# Designing around an exposed leucine on a GYD domain

A leucine juts from a loop at the end of a β-strand in our target, a protein of the GYD domain superfamily. A 63-residue minibinder sits around it.

Target sequence: MPYYVILSTLTDEGRETLKEKPERILEVNKEIEKMGVKIIQQYAVLGPYDFVNIVEAPDNITVMKMSVQLGSRGTVQLMTMPAIEVEELIKNLKQ

Starting binder: QNPFAFPIRDGSAAAFREILRRMMRAYLAARRRGEEERYGLDTPNVARQIRFIREILPDENLQ

Folding the sequences together gives this model.
């Protein structure tokens, strides 16, 4: 199953939402999972982004639909990278 | 452990505030050592993060 790394940045509106309702993070996670994107790991980070998510999804279309829906709310901006586990990469290089 | 990455396991307000406290403490520790640039903590987004944390934790004595 394809993996993706999703880096996200809160907008001003997104920060206001979390200030008032931090549990919104959990609600968004449920919405993401209903779209067919499984959250494997999730971190709050200091740096150029606010969150890092490691997810599984069946294909690029599924991830893109999620990104459009979340981005259209005006609370986050997403940067998404397809990813593979290092073990999988090694296996394929040995062919 | 990465001192600037904080697993989200619980979406409660208390867990969120604890993550923010840990973020602020990590930032201030790096700042006291003059290591902001080393860890990429001297950027506009980090400035926004710190302002956000101080708005949520205004009475916290974070040194």
């Amino acid at each position: 199953m394809p993996y993706y790394v999703i880096l996200s940045t809160l907008t001003d509106e997104g920060r206001e939402t979390l200030k008032e309702k931090p549990e919104r993070i959990l609600e968004v996670n449920k919405e993401i999972e209903k779209m067919g994107v499984k959250i494997i790991q999730q971190y709050a980070v200091l740096g150029p982004y606010d969150f890092v998510n490691i997810v599984e999804a069946p294909d690029n279309i599924t991830v893109m639909k999620m990104s459009v829906q979340l981005g259209s709310r005006g609370t986050v901006q997403l940067m998404t990278m397809p990813a593979i586990e290092v073990e999988e990469l090694i296996k394929n290089l040995k062919q | 452990q990465n001192p600037f990455a904080f697993p989200i396991r619980d979406g409660s307000a208390a867990a969120f505030r604890e993550i923010l406290r840990r973020m602020m403490r990590a930032y201030l520790a790096a700042r006291r050592r003059g290591e902001e640039e080393r860890y990429g903590l001297d950027t506009p987004n980090v400035a926004r993060q710190i302002r956000f944390i101080r708005e949520i934790l205004p009475d916290e004595n974070l040194q």

Every structure here is a computed model, and every binding outcome is a prediction rather than a measurement.

That leucine is target Leu46. Binder residues 4 to 8 pair with the strand leading up to it, binder helix 1 supplies hydrophobic contacts, and binder helix 3 spans the target's Leu46 loop, Asp50, Arg15 and Lys19. Each step makes replacements in the best binder so far, the incumbent.

## Along the Leu46 loop

Problem: Step 1 changes Asn45 to Tyr and Val46 to Tyr. Asn45 hydrogen-bonds to the target's Gly47 backbone and Asp50 and touches Pro48, while Val46 meets Gly47. Does the pair raise, lower or preserve binding?

Solution: It sharply lowers predicted binding. The binder cannot be placed reliably, perhaps because the rings crowd the loop.

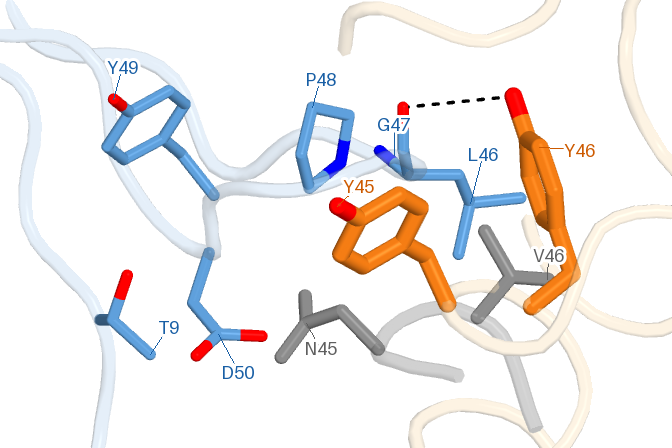
Asn45 to Tyr and Val46 to Tyr near target Gly47, Pro48 and Asp50, with old side chains gray, new ones orange and target residues blue. These views use one predicted model apiece and draw its polar contacts as dashes; some don't hold up in repeat predictions, and the text doesn't count them.

Problem: Step 2 combines Val46 to Tyr, again opposite target Gly47, with Ala26 to Ile, at a position lacking steady target contact. Could this weaken the interaction?

Solution: Yes, predicted binding falls steeply, and the complex is again uncertain. Tyr46 is the shared suspect, though it is never tested alone.

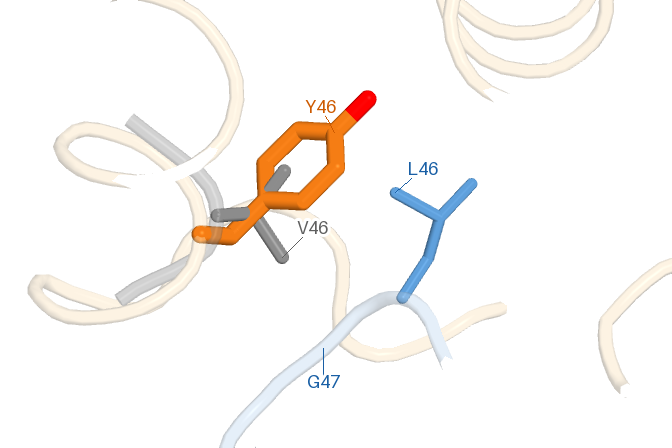
Val46 to Tyr beside target Leu46 and Gly47.

Problem: Step 3 changes Leu41 to Ile and Val46 to Leu. Leu41 grazes target Leu46, and Val46 rests against target Gly47. Does this variant bind more tightly than the incumbent?

Solution: No, it is predicted to bind about as tightly, so the incumbent stays. Both new side chains reach target Leu46, and Ile41 also meets Gly47. Modest aliphatic replacements seem tolerated here.

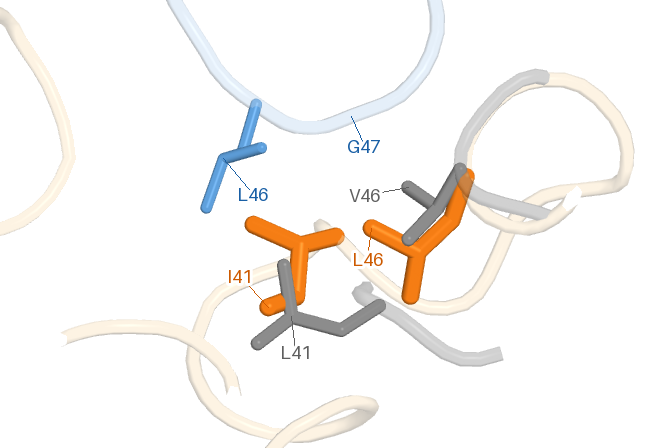
Leu41 to Ile and Val46 to Leu beside target Leu46 and Gly47.

## Between the target's strand and helices

Problem: Step 4 changes Phe16 to Val and Leu41 to Trp. Phe16 covers target Leu18, Pro22 and Ile25, while Leu41 skims target Leu46. Would this variant be preferred over the incumbent?

Solution: No, the incumbent is predicted to bind better. Val16 retains only Pro22. Trp41 engages target Leu46, but binder Phe4 loses its hold there, backbone hydrogen bond included. Either loss could be responsible.

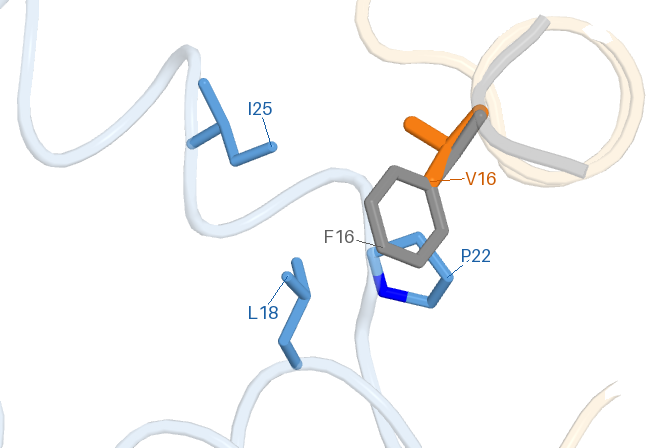
Phe16 to Val with target Leu18, Pro22 and Ile25.

Problem: Step 5 changes Met23 to Lys and Ile56 to Phe. The old residues touch target Leu46 and Lys19, respectively. Is this variant a poorer binder?

Solution: Yes, it is predicted to be poorer. Lys23 trades target Leu46 for Ala44 and Val45, hydrogen-bonding to the latter's backbone, while Phe56 keeps Lys19. Partly burying a charge may cost more than that bond repays.

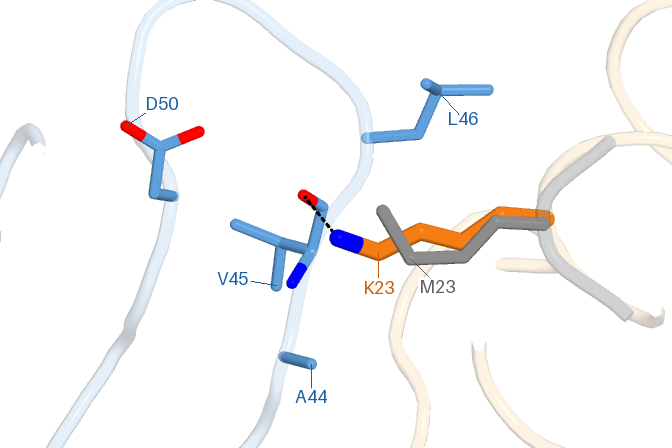
Met23 to Lys with target Ala44, Val45 and Leu46.

Problem: Step 6 changes Ile8 to Ala and Phe52 to Trp. Ile8 nestles among target Gln42, Tyr43, Ala44 and Phe51, and Phe52 lies against target Arg15 and Lys19. How does the variant stack up?

Solution: It falls behind in predicted binding. Ala8 keeps the backbone hydrogen bond to Gln42 but otherwise touches only Tyr43. Trp52 bonds to Arg15's backbone and leaves Lys19. Reduced nonpolar contact is a plausible cause.

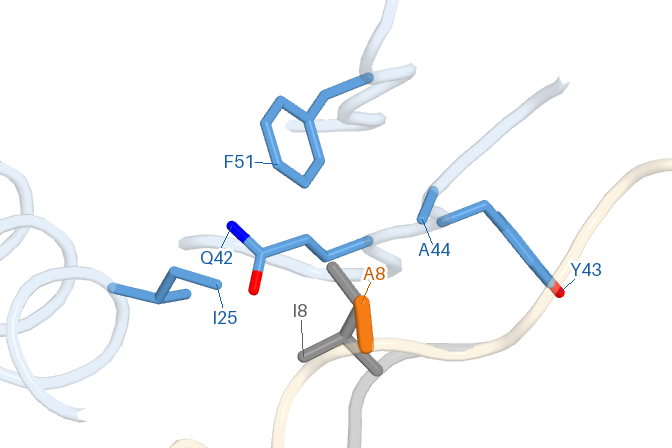
Ile8 to Ala with target Gln42, Tyr43, Ala44 and Phe51.

Problem: Step 7 changes only Glu55 to Lys. Glu55 forms a salt bridge with target Lys19 but also sits near negatively charged target Glu16. Does reversing the charge raise, lower or preserve binding?

Solution: It lowers predicted binding. Lys55 finds no lasting partner, suggesting that the original attraction to Lys19 outweighs the repulsion from Glu16.

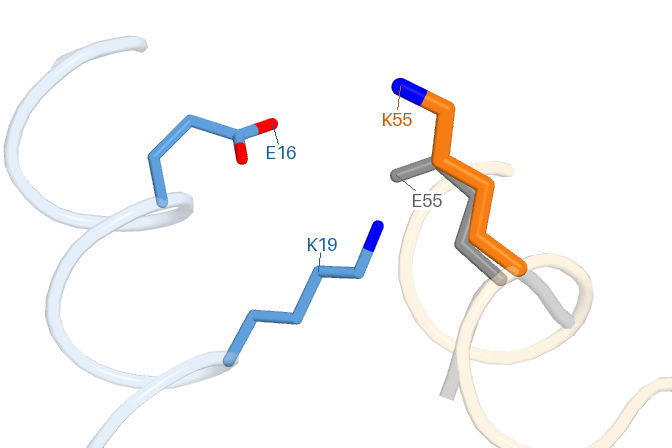
Glu55 to Lys with target Glu16 and Lys19.

Problem: Step 8 changes Ile8 to His and Val46 to Thr. Ile8 lies along target Gln42 to Ala44 and reaches Phe51, while Val46 touches target Gly47. Could these replacements weaken the interaction?

Solution: Yes, they are expected to weaken it. His8 loses its strand contacts, including the backbone bond, and meets target Ile25, which binder Phe16 gives up. Thr46 only brushes the loop. Either position may prefer a nonpolar side chain.

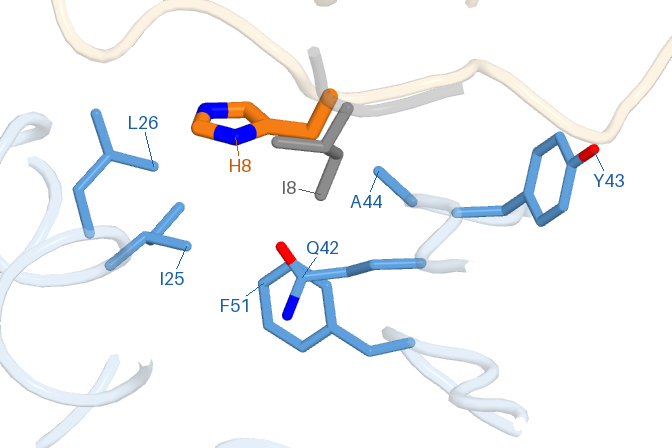
Ile8 to His with target Ile25, Gln42 and Phe51.

## The loop's backbone and rim

Problem: Step 9 changes Gln49 to Asn and Phe52 to Trp. Gln49 hydrogen-bonds to target Asp50 and the backbones of Val45, Gly47 and Tyr49. Phe52 touches target Arg15 and Lys19. Does this variant bind more tightly?

Solution: No, modelled binding is weaker. Asn49 bonds to Arg15 and Asp50 but, one carbon shorter, apparently cannot reach the loop backbone. Trp52 again loses Lys19 and may share the blame.

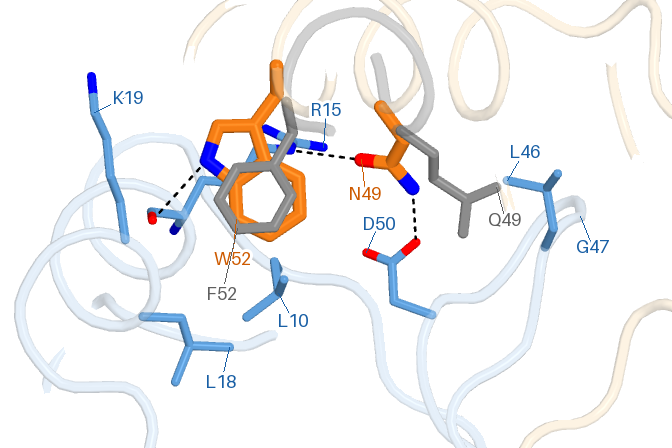
Gln49 to Asn and Phe52 to Trp with target Arg15, Lys19, Gly47 and Asp50.

Problem: Step 10 changes Gln49 to Phe and Ile56 to Tyr. Gln49 holds the target's loop backbone, and Ile56 touches target Lys19. Would this variant be preferred?

Solution: No, the prediction favors the incumbent. Phe49 contacts target Leu10, Leu46 and Asp50, and Tyr56 adds target Pro22. A phenyl ring cannot reproduce the amide's hydrogen bonds, and the added contact probably falls short of compensating.

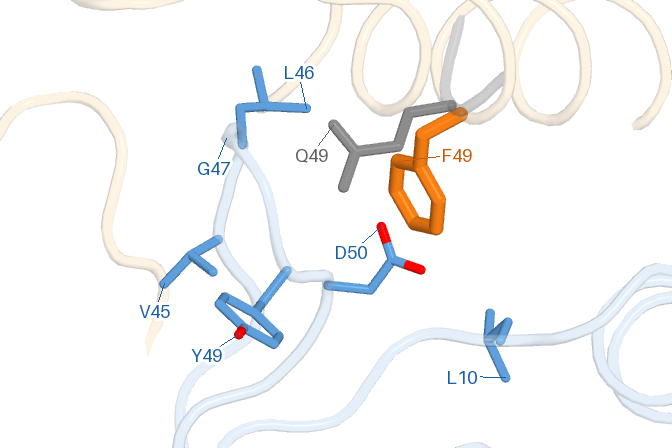
Gln49 to Phe with target Leu10, Val45, Gly47, Tyr49 and Asp50.

Problem: Step 11 changes Thr43 to Val in a binder loop. Thr43 has no consistent contact with the target. Is this variant a poorer binder?

Solution: No, it is predicted to bind better and becomes the incumbent. Val43 settles against target Pro48. Exchanging a hydroxyl for a methyl preserves the branched shape while likely suiting proline's nonpolar ring.

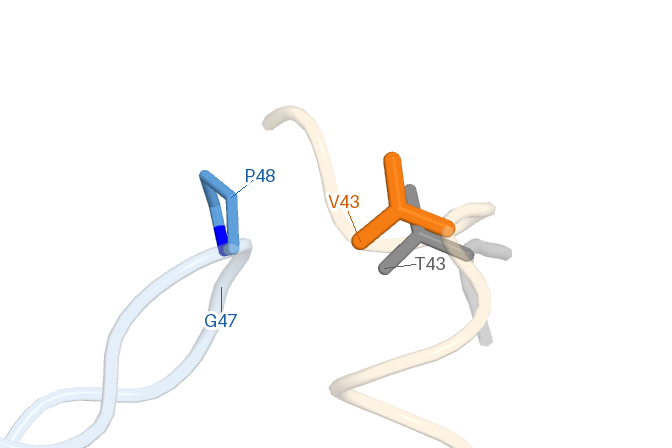
Thr43 to Val beside target Gly47 and Pro48.

Problem: Step 12 changes Leu41 to Thr. In the new incumbent, Leu41 leans on target Leu46. How does the variant compare?

Solution: It trails in predicted binding. Thr41 makes no stable target contact, probably being too short and polar to cover the leucine.

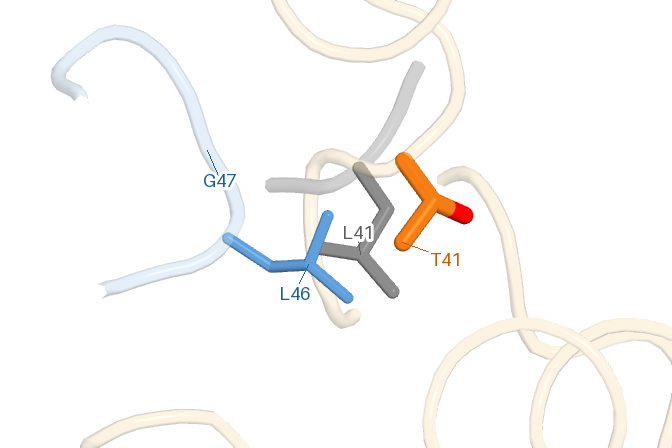
Leu41 to Thr beside target Leu46 and Gly47.

## From the Leu26 helix to the central loop

Problem: Step 13 changes Gly11 to Asp and Met23 to Asp. Gly11 shares a backbone hydrogen bond with target Glu23, and Met23 touches target Leu46. Does binding rise, fall or hold?

Solution: Predicted binding falls drastically, leaving no dependable arrangement to inspect. Asp11 might repel Glu23, and Asp23 might be costly to bury beside Leu46.

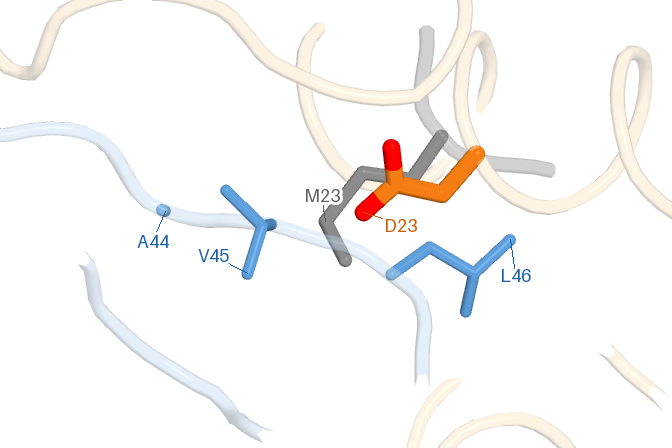
Met23 to Asp with target Ala44, Val45 and Leu46.

Problem: Step 14 changes Gly11 to Asn and Tyr27 to Arg. Gly11 bonds to target Glu23's backbone, while Tyr27 just reaches target Leu46. Could this weaken the interaction?

Solution: Yes, weaker binding is predicted. Asn11 touches target Leu26 but loses the backbone bond, and Arg27 stays marginal. The lost bond may matter, although these contacts do not settle the cause.

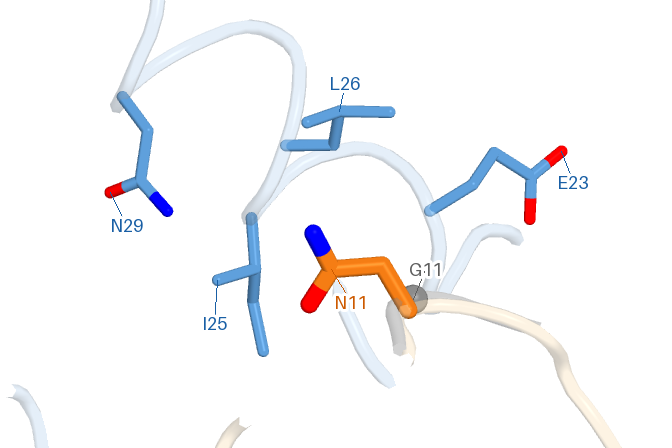
Gly11 to Asn with target Glu23, Leu26 and Asn29.

Problem: Step 15 changes Asn45 to Arg and Phe52 to Tyr. Asn45 engages target Gly47, Pro48 and Asp50, and Phe52 touches target Arg15 and Lys19. Does this variant bind more tightly?

Solution: No, it is predicted to bind far less tightly, even though Arg45 forms a salt bridge with Asp50 and bonds to the loop backbone. Tyr52 exchanges Lys19 for target Leu10, while binder Phe4 and Val43 lose nonpolar contacts with the loop. These losses may contribute but do not readily explain so large a drop.

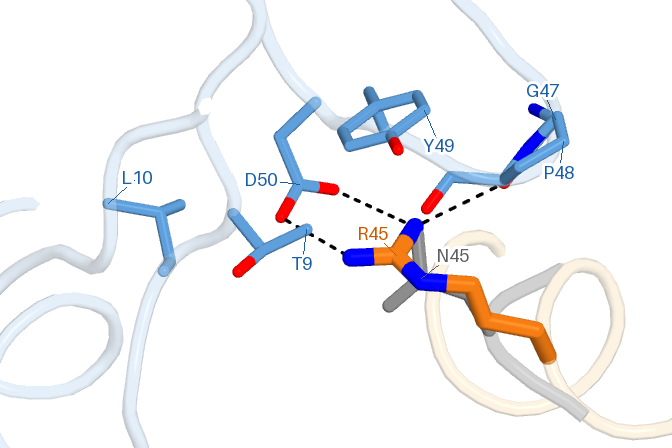
Asn45 to Arg with target Gly47, Pro48, Tyr49 and Asp50.

Problem: Step 16 changes Phe6 to Leu and Met23 to Phe. Phe6 pairs backbone to backbone with target Ala44, and Met23 touches target Leu46. Would this variant be preferred?

Solution: Yes, it is predicted to bind better, and both replacements join Val43 in the incumbent. Leu6 preserves the pairing, while Phe23 spreads across target Ala44, Val45 and Leu46. Broader hydrophobic cover is a likely reason, though neither replacement is tested alone.

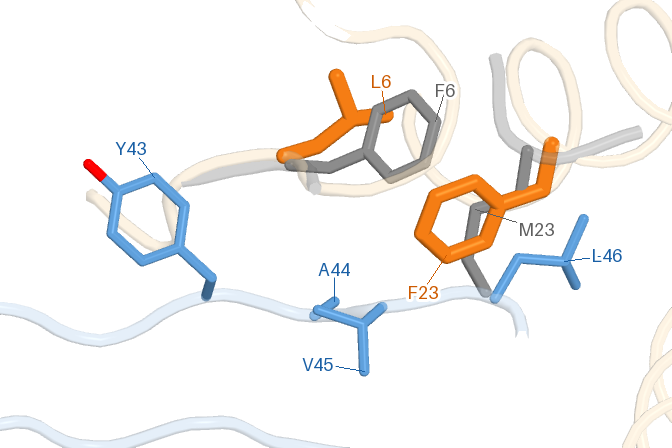
Met23 to Phe and Phe6 to Leu with target Ala44, Val45 and Leu46.

Problem: Step 17 changes Gly11 to Tyr and Ile56 to Val. Gly11 now only skirts target Pro22, Glu23 and Leu26, while Ile56 touches target Lys19. Is this variant a poorer binder?

Solution: No, predicted binding improves, and both replacements are kept. Tyr11 lies against target Ile25 and Leu26 and hydrogen-bonds to Asn29 and Gln42. Val56 retains Lys19, and binder Phe52 gains target Leu18. Tyrosine's ring and hydroxyl seem suited to this mixed surface, but Val56 may also help.

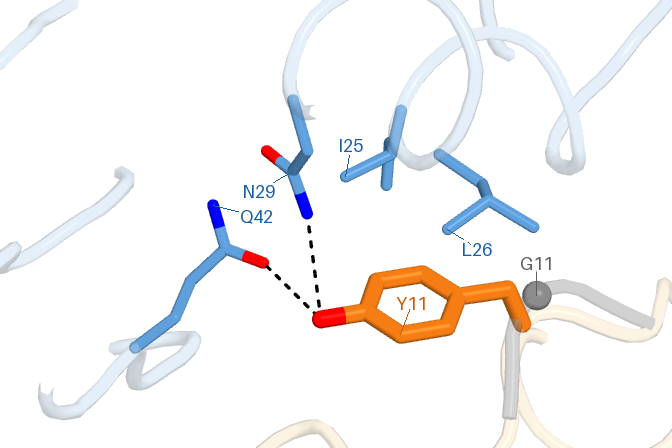
Gly11 to Tyr with target Ile25, Leu26, Asn29 and Gln42.

## The whole interface

The best design carries Phe6 to Leu, Gly11 to Tyr, Met23 to Phe, Thr43 to Val and Ile56 to Val. Its interface is modelled with confidence, and it is predicted to bind far better than the start.

Final binder: QNPFALPIRDYSAAAFREILRRFMRAYLAARRRGEEERYGLDVPNVARQIRFIREVLPDENLQ

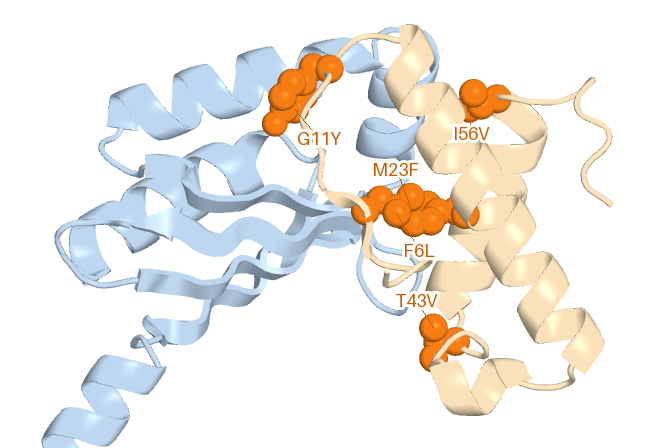
The final complex, with the target pale blue, the binder pale orange and replaced side chains as orange spheres.

The predictions favor a binder that hydrogen-bonds to the target's backbone and surrounds those bonds with nonpolar side chains. Binder positions 4, 6 and 8 provide the strand pairing, with Ile8 also reaching target Phe51. The amides of binder Asn45 and Gln49 hold the target's loop and Asp50.

Around that loop, the favored binder residues are hydrophobic: Phe4, Phe23 and Leu41 against target Leu46, Val43 against Pro48, and a modest aliphatic at position 46. Facing the target's helices, the models favor aromatic Tyr11, Phe16 and Phe52, an acidic Glu55 opposite target Lys19, and a compact aliphatic at 56. The evidence is cleanest for binder positions 41, 43 and 55, where replacements are tested singly.

The predictions argue against shortening Leu41 to a polar residue or reversing Glu55's charge. More tentatively, the paired steps discourage charge at binder position 23, tyrosine at 46, smaller side chains at 8 or 16, larger ones at 52, and giving up the amides at 45 and 49.